Target: the HTH-type transcriptional regulator PuuR from Planctomycetaceae.

Target sequence: MTTIEEKFGKIVRQLREQQGHSQEGFASLAGVHRTYMSSIERGKVQVSIHVAQKLADALGMPLSKVFAQLEKLP

Starting nanobody, numbered sequentially along the chain: QVQLVESGGGSVQAGGSLRLSCAASGQFALVLIVGWFRQAPGKEREGVAALRIYSGSTYYADSVKGRFTVSLDNAKNTVYLQMNSLKPEDTALYYCAADFRKTASESRPEDYKYWGQGTQVTVSA

Co-folded model of the target and the binder:
Amino acid sequence: MTTIEEKFGKIVRQLREQQGHSQEGFASLAGVHRTYMSSIERGKVQVSIHVAQKLADALGMPLSKVFAQLEKLP
Amino acid sequence: QVQLVESGGGSVQAGGSLRLSCAASGQFALVLIVGWFRQAPGKEREGVAALRIYSGSTYYADSVKGRFTVSLDNAKNTVYLQMNSLKPEDTALYYCAADFRKTASESRPEDYKYWGQGTQVTVSA
């Protein structure tokens, strides 16, 4: 069973890649350290609402729309 | 992937109006910007108008400000370009385009990944 952290990390990675950002470049845009960004995308950390909002801002999408994409995952 | 289909082109006399539609299918939720571009024979493709889907901010080229309006119908996943007070100089093939990036510039065609096939607008004197 896939955890919420794994689903969130997967969706952030997919959206970042669809936008053509490297993981390091996206981490810089979002204001997070690149190793933390790697852990987020692999679902290895519990992300705060504050960090989730920073990631959504970097994606240019409302956080609600990021979660809507997440909820489409199996 | 997102697919874009323009419609609403045609012929009108100067001073007339047309409304172009850009119907989107596929992953429209991922689109952050939709732009309208036009290309007249022998000229470079130029940005006409753009809409940032989530912020609602708009861009218009100086040549169309006050005459053209871009808008979104979320329920239909359709972006419109209302063109009023049309001039012969507005004659062109009109395209809608979309991109998934916040950093895409409103008026640069090379910043847009997805394109429609275009619809012709012809304005006679």

Every structure and binding effect described here is predicted by computation rather than measured.

## Candidate 1: position 102

The substitution is Lys102Gln, in the nanobody's CDR3. The starting design has no reliably predicted placement on the target, so the lysine has no assignable partners. Computed binding stays about level. The variant cannot be placed with confidence either, and the starting design remains the template, the best design so far, on which the next candidate is built.

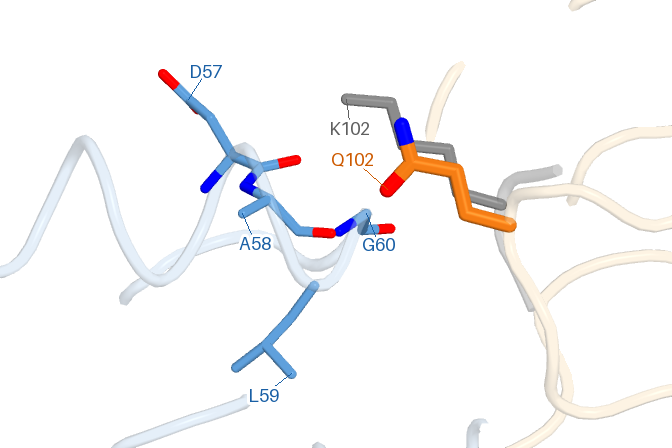
Lys102Gln, with the old side chain in gray, the new one in orange, and target Asp57, Ala58, Leu59 and Gly60 in blue. The close-ups each come from a single predicted structure, whose polar contacts are dashed; the description keeps to bonds found in a majority of the models.

## Candidate 2: position 30

Leu30Glu puts an acid in place of a CDR1 leucine whose contacts are likewise unknown. Predicted binding is weaker, and the leucine stays. With the pose still uncertain, no contact explains the loss.

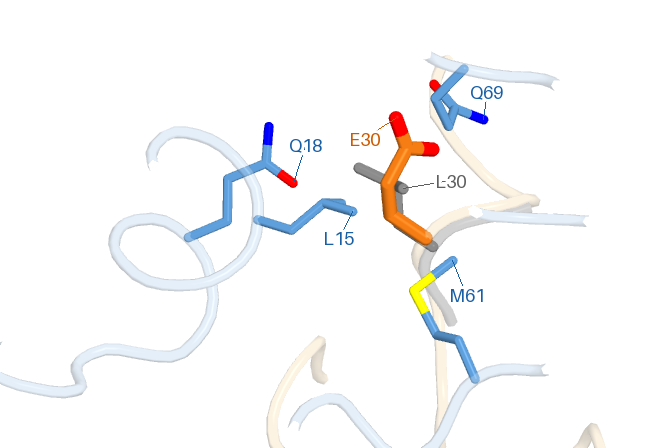
Leu30Glu with target Leu15, Gln18, Met61 and Gln69.

## Candidate 3: position 99

Asp99Glu lengthens an acidic CDR3 side chain, of unknown contacts, by one methylene. This candidate is superior by the score and becomes the template. The complex can now be modelled with confidence, yet Glu99 makes no consistent contact with the target. The effect may be indirect, perhaps through the shape of CDR3.

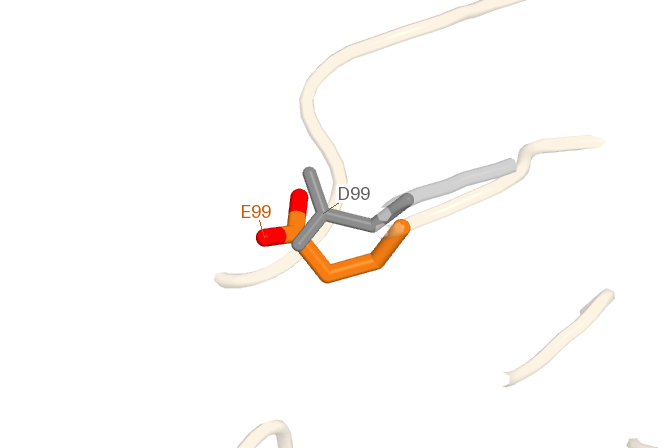
Asp99Glu, with no target residue near enough to be drawn.

## Candidate 4: position 54

Tyr54Phe removes the hydroxyl from a CDR2 tyrosine that rests against target Met61, Pro62 and Lys65. Predicted binding is essentially unchanged, so the template keeps tyrosine. Phenylalanine meets the same residues, and binder Leu30 picks up a contact with target Gln69. The hydroxyl appears dispensable.

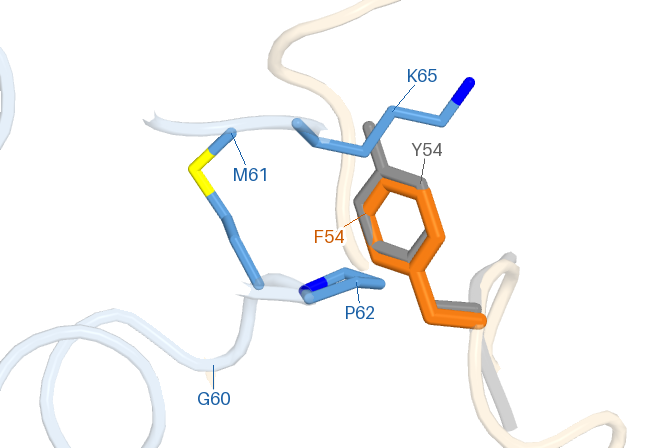
Tyr54Phe beside target Gly60, Met61, Pro62 and Lys65.

## Candidate 5: position 101

Arg101Phe replaces a CDR3 arginine that lies against target Gln19, at the end of a helix. Computed binding goes down sharply. The nanobody no longer has a dependable pose, and the substitution is dropped. A rigid, nonpolar ring may be a poor replacement here for a flexible chain with a charged tip.

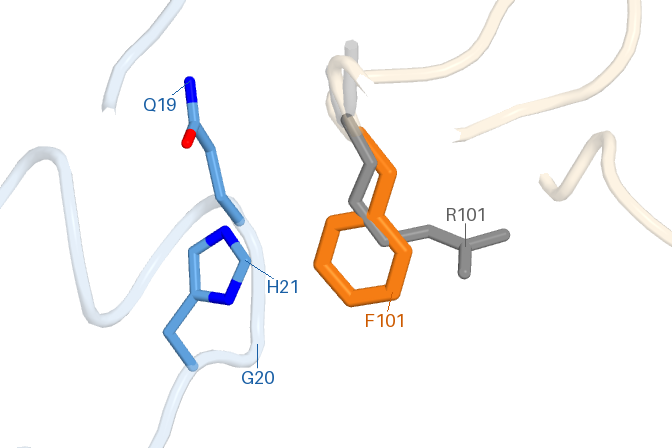
Arg101Phe with target Gln19, Gly20 and His21.

## Candidate 6: position 54

Tyr54Lys exchanges the ring that covers target Met61, Pro62 and Lys65 for a flexible cation. The candidate is far inferior by the score and is set aside. Its placement is too uncertain to give contacts. Lysine probably lacks the broad face that suits methionine and proline, and its charge could be unwelcome near target Lys65.

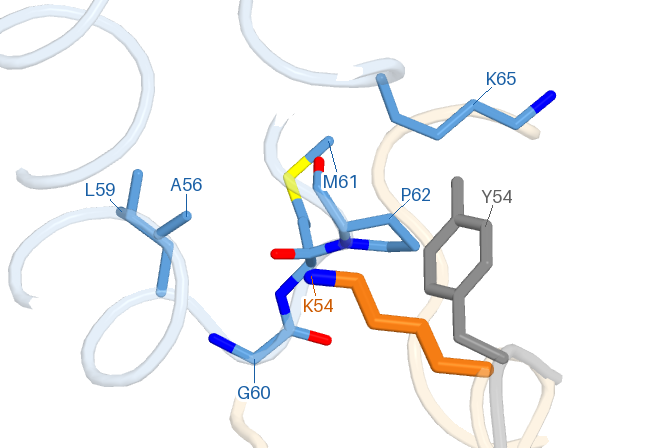
Tyr54Lys laid onto the template's pose, near target Met61, Pro62 and Lys65.

## Candidate 7: positions 30, 54 and 100

Leu30Ala, Tyr54His and Phe100Arg alter every CDR. In the template, Leu30 touches target Leu15 and Gln18, while Tyr54 covers target Met61, Pro62 and Lys65. Binder Phe100 leans on target Gln18 and Gln19, with a hydrogen bond from its backbone to the latter.

Predicted binding is much weaker, no trustworthy pose emerges, and the template stands. Each substitution gives up nonpolar surface, a plausible cause, but their shares cannot be separated.

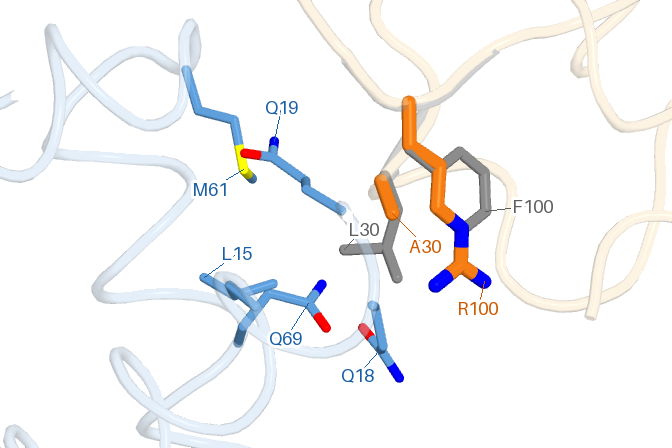
Phe100Arg and Leu30Ala laid onto the template's pose, with target Leu15, Gln18, Gln19, Met61 and Gln69.

## Candidate 8: position 54

Tyr54Ile offers target Met61, Pro62 and Lys65 a branched aliphatic side chain in place of the ring. It is computed to be highly unfavorable, and the binding orientation becomes uncertain. Since phenylalanine is tolerated and isoleucine is not, this patch seems to need a flat aromatic shape as well as hydrophobicity. Tyrosine stays.

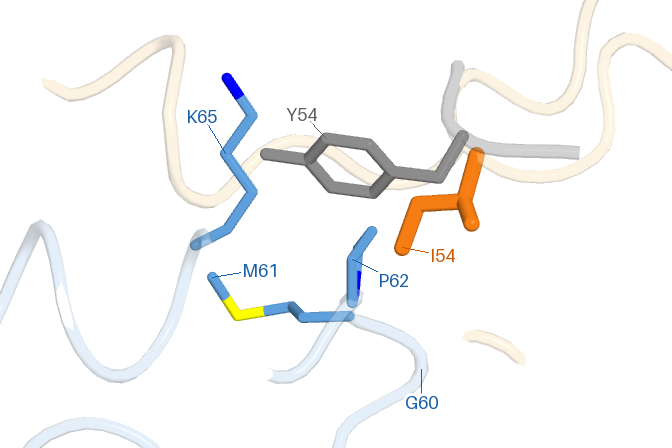
Tyr54Ile superimposed on the template's pose, beside target Gly60, Met61, Pro62 and Lys65.

## Candidate 9: position 100

Phe100His changes the CDR3 residue that sits against target Gln18 and Gln19 and bonds to Gln19 through its backbone. Computed binding goes down steeply, leaving no reliable pose, and the template is unchanged. Histidine could in principle make the same backbone bond, so its smaller, more polar ring is the likelier problem.

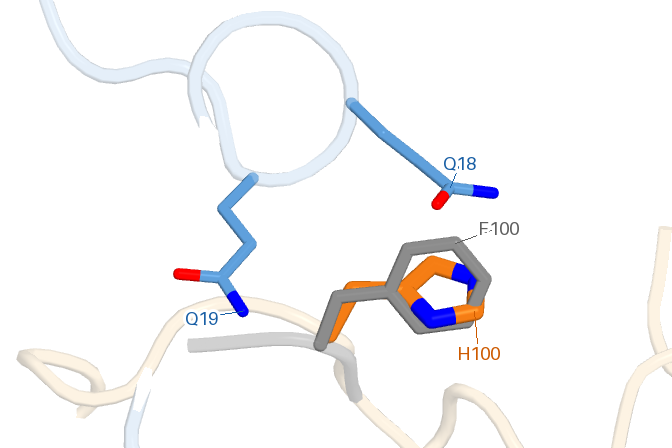
Phe100His with target Gln18 and Gln19.

## Candidate 10: position 29

Ala29Phe enlarges a CDR1 alanine that only grazes target Met61 and Gln69. Predicted binding is stronger, and Phe29 joins Glu99 in the template. The ring settles against target Gln69, on a helix, probably filling space that a methyl group hardly reaches.

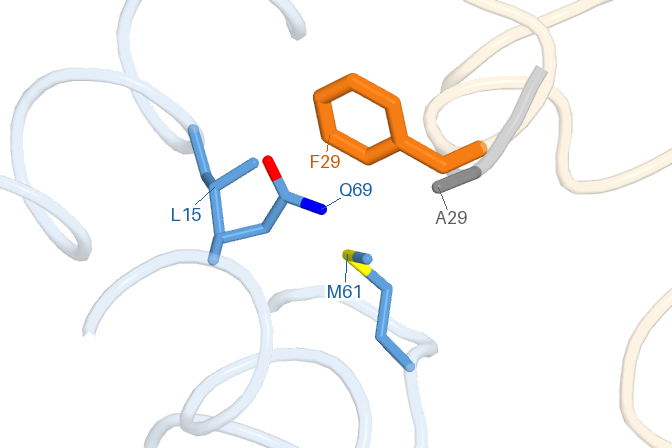
Ala29Phe with target Leu15, Met61 and Gln69.

## Candidate 11: positions 27, 54 and 100

Gln27Arg, Tyr54Leu and Phe100Arg come together. Gln27 of CDR1 just brushes target Gln18, binder Tyr54 lies on target Met61, Pro62 and Lys65, and binder Phe100 holds target Gln19 by packing and a backbone hydrogen bond.

By the score this candidate is greatly inferior, and it is discarded. The model cannot place it securely. Losing the ring at position 54 could be enough, judging by isoleucine, though either arginine may contribute.

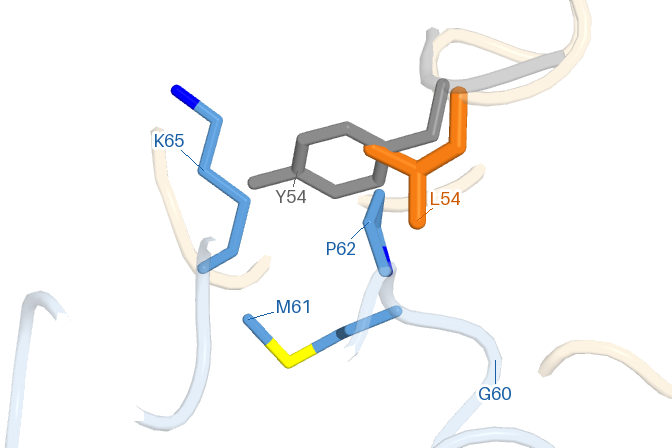
Tyr54Leu laid onto the template's pose, with target Gly60, Met61, Pro62 and Lys65.

## Candidate 12: position 102

Lys102Gln is now made on the template carrying Phe29 and Glu99. Here the lysine hydrogen bonds to the backbone of target Asp57 and touches target Ala58 and Gly60. Computed binding goes down, so lysine is retained.

Glutamine bonds to the backbones of both target Asp57 and Ala58 and still meets Gly60. The added bond brings no net benefit, possibly because packing on Ala58 is lost, or because a positive charge suits the carbonyls at this helix end in this template.

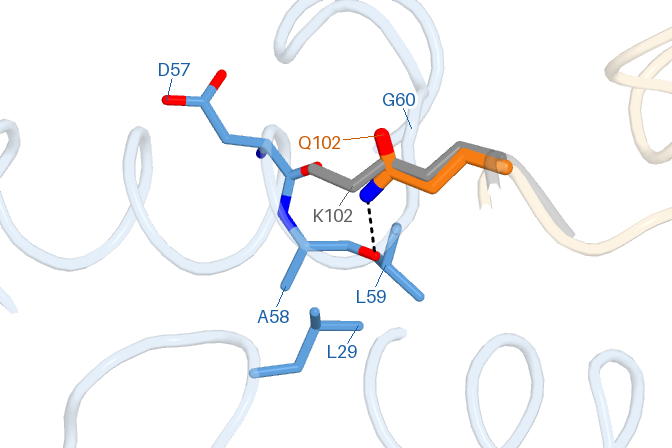
Lys102Gln with target Leu29, Asp57, Ala58, Leu59 and Gly60.

## Candidate 13: positions 32, 54 and 101

The substitutions are Leu32Ile, Tyr54Asp and Arg101Lys. Leu32 of CDR1 contacts target Gly60, binder Tyr54 covers target Met61, Pro62 and Lys65, and binder Arg101 lies along target Gln19 and His21.

The set is computed to be very unfavorable and is not kept. No clear pose remains. A small acid in place of the ring at position 54 is the leading suspect, but nothing here isolates it.

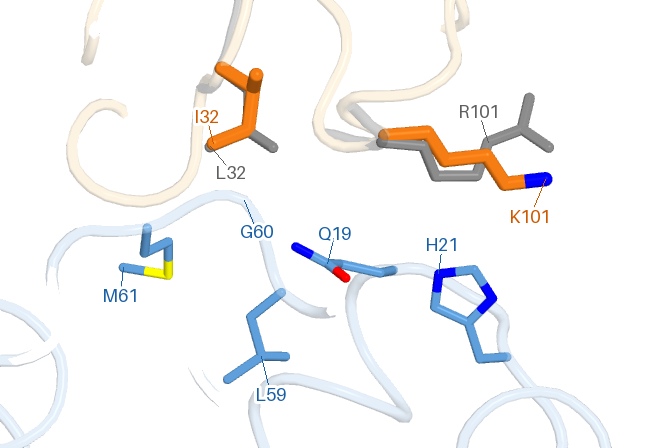
Arg101Lys and Leu32Ile overlaid on the template's pose, with target Gln19, His21, Leu59, Gly60 and Met61.

## Candidate 14: positions 30, 100 and 101

Leu30Gln, Phe100Met and Arg101Leu all face one stretch of the target. The leucine touches target Gln18, the phenylalanine contacts and hydrogen bonds to target Gln19, and the arginine meets target Gln19 and His21.

Predicted binding is far weaker, the placement becomes unreliable, and the template stands. Arg101Leu resembles Arg101Phe in making a charged position nonpolar, which may account for some of the loss.

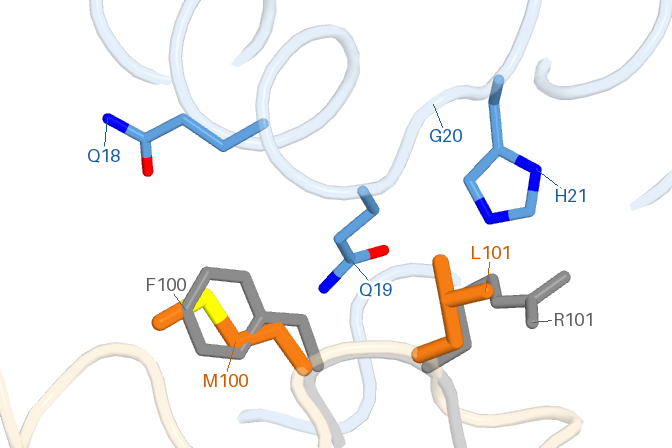
Arg101Leu and Phe100Met with target Gln18, Gln19, Gly20 and His21.

## Candidate 15: position 30

Leu30Gln is tested alone, replacing the leucine that rests on target Gln18. The result is inferior by the score, and leucine stays. Glutamine touches target Leu15 and Gln18, and binder Phe100 gains a contact with Gln18, so the contacts do not explain the decline. Taken with Leu30Glu, it suggests that a polar group is costly to shield from water here.

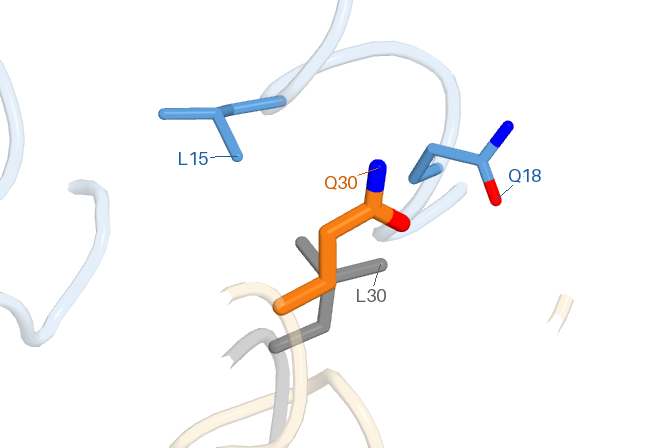
Leu30Gln beside target Leu15 and Gln18.

## Candidate 16: positions 32, 100 and 101

This candidate combines Leu32Asn, Phe100Met and Arg101Lys. Beforehand, the leucine touches target Gly60, the phenylalanine contacts and hydrogen bonds to target Gln19, and the arginine lies against target Gln19 and His21. Computed binding goes up, and all three enter the template.

Binder Asn32 keeps the Gly60 contact and adds a hydrogen bond to the backbone of target Leu59. Binder Met100 preserves both interactions with Gln19, while binder Lys101 bonds to the backbone of target Gly20 and rests on Gly20 and His21. Elsewhere, the backbone of binder Leu30 gains a bond to target Gln19, and binder Lys102 gains packing against target Leu29 and Asp57.

Pairing polar side chains with exposed target backbone is a plausible source of the gain, though no single substitution can be credited. Met100 and Lys101 also appear in candidates 14 and 13 respectively, so a rejected combination need not rule out its members.

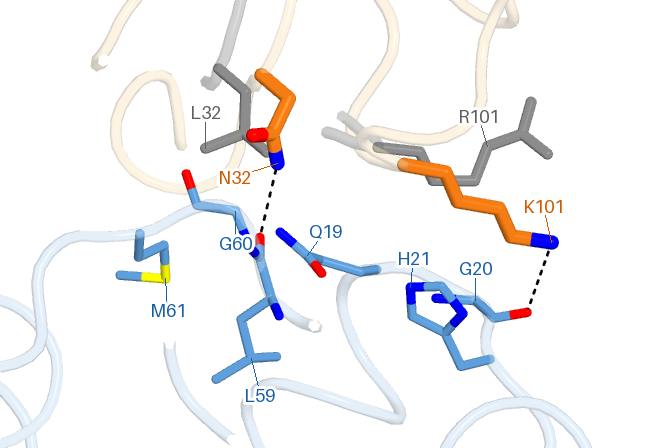
Arg101Lys and Leu32Asn with target Gln19, Gly20, His21, Leu59, Gly60 and Met61.

## Candidate 17: position 102

Lys102Gln is applied to the new template, where the lysine touches target Leu29, Asp57, Ala58 and Gly60 and bonds to the Asp57 backbone. The two designs are comparable by the score, and the template stays. Glutamine retains only the hydrogen bond and the Gly60 contact. The lysine's other contacts seem to add little here, and the contrast with candidate 12 suggests that its value depends on its neighbors.

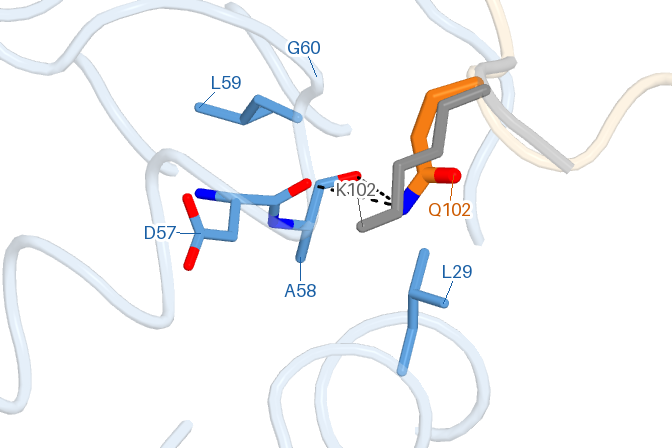
Lys102Gln near target Leu29, Asp57, Ala58, Leu59 and Gly60.

## Candidate 18: positions 32, 54, 101 and 102

Asn32Phe, Tyr54Arg, Lys101Trp and Lys102Pro are made at once. Binder Asn32, Lys101 and Lys102 bond to the target backbone at Leu59, Gly20 and Asp57 respectively, and binder Tyr54 covers target Met61, Pro62 and Lys65.

Predicted binding is much weaker, without a credible pose, and none is carried forward. Likely causes include the loss of polar partners for the target backbone, the missing ring at position 54, and proline's constraint on CDR3.

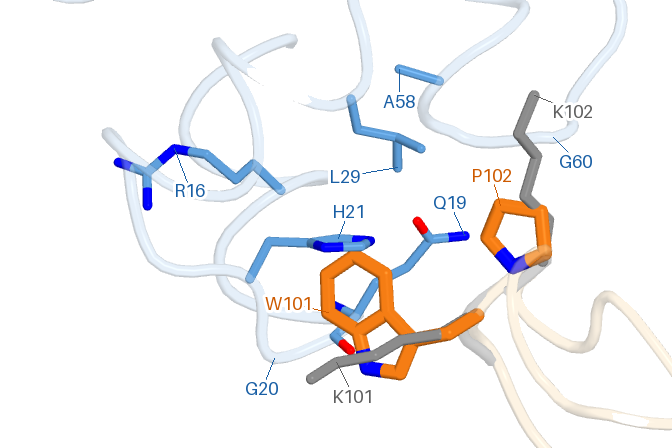
Lys101Trp and Lys102Pro laid onto the template's pose, near target Gln19, Gly20, His21, Leu29, Ala58 and Gly60.

## Candidate 19: positions 55, 102, 103 and 107

Ser55Lys in CDR2 accompanies Lys102Gln, Thr103Glu and Ser107Asp in CDR3. Neither serine has a lasting target contact. The lysine touches target Leu29, Asp57, Ala58 and Gly60 and bonds to the Asp57 backbone, while the threonine rests on target Leu29. The combination is computed to be favorable and becomes the template.

Binder Glu103 keeps the Leu29 contact and adds a hydrogen bond to target His21. Binder Gln102 touches only target Gly60, and binder Lys55 and Asp107 find no steady partner. Glutamate's longer reach and ability to accept a bond from histidine offer the most visible explanation, but indirect effects of the other substitutions cannot be excluded.

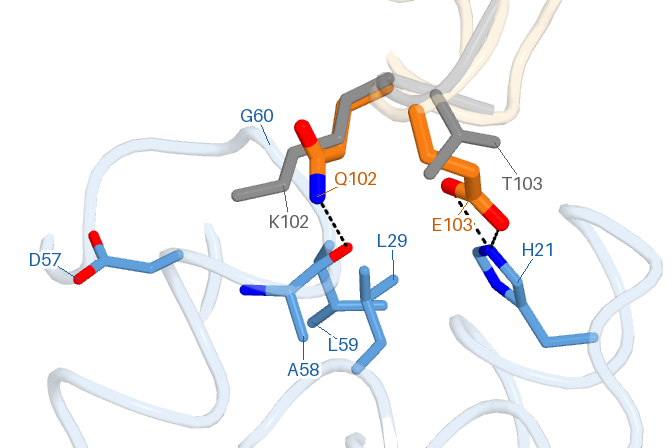
Lys102Gln and Thr103Glu with target His21, Leu29 and Asp57 through Gly60.

## The resulting design and what the target favors

Candidate 19 is the best design overall, far superior to the start by the score, with a confidently predicted interface. It carries Ala29Phe, Leu32Asn, Ser55Lys, Asp99Glu, Phe100Met, Arg101Lys, Lys102Gln, Thr103Glu and Ser107Asp.

Final sequence: QVQLVESGGGSVQAGGSLRLSCAASGQFFLVNIVGWFRQAPGKEREGVAALRIYKGSTYYADSVKGRFTVSLDNAKNTVYLQMNSLKPEDTALYYCAAEMKQEASEDRPEDYKYWGQGTQVTVSA

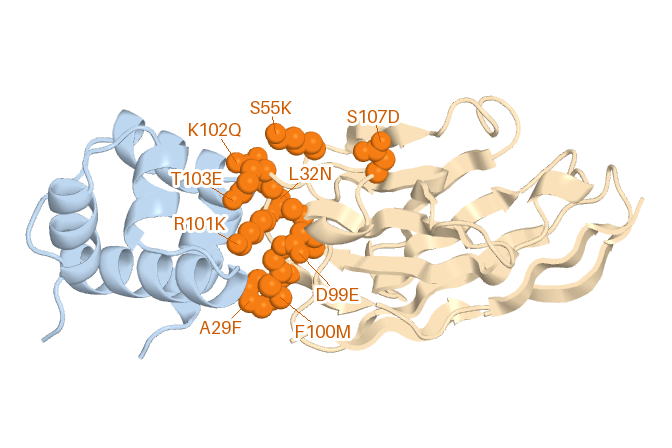
The whole final complex, with the target in pale blue, the binder in pale orange, and side chains that differ from the start as orange spheres.

The predictions favor a binder that combines nonpolar packing with hydrogen bonds where the target's helices turn into loops, around Gln19 to His21 and Leu59 to Pro62. For packing, they favor tyrosine or phenylalanine at binder position 54, over target Met61, Pro62 and Lys65. They also favor phenylalanine at 29 against target Gln69, leucine at 30 against target Gln18, and methionine or phenylalanine at 100 against target Gln19, which bonds to the binder's backbone at 30 and 100.

The favored polar residues, all adopted in combinations, are asparagine at binder position 32 for the target's Leu59 backbone, lysine at 101 for its Gly20 backbone, and glutamate at 103 for its His21. Binder position 102 accepts lysine or glutamine depending on context, and Glu99 is worth keeping despite its lack of steady contact.

The predictions argue against nonaromatic residues at binder position 54, polar residues at 30 or 100, and hydrophobic replacements for the flexible cation at 101.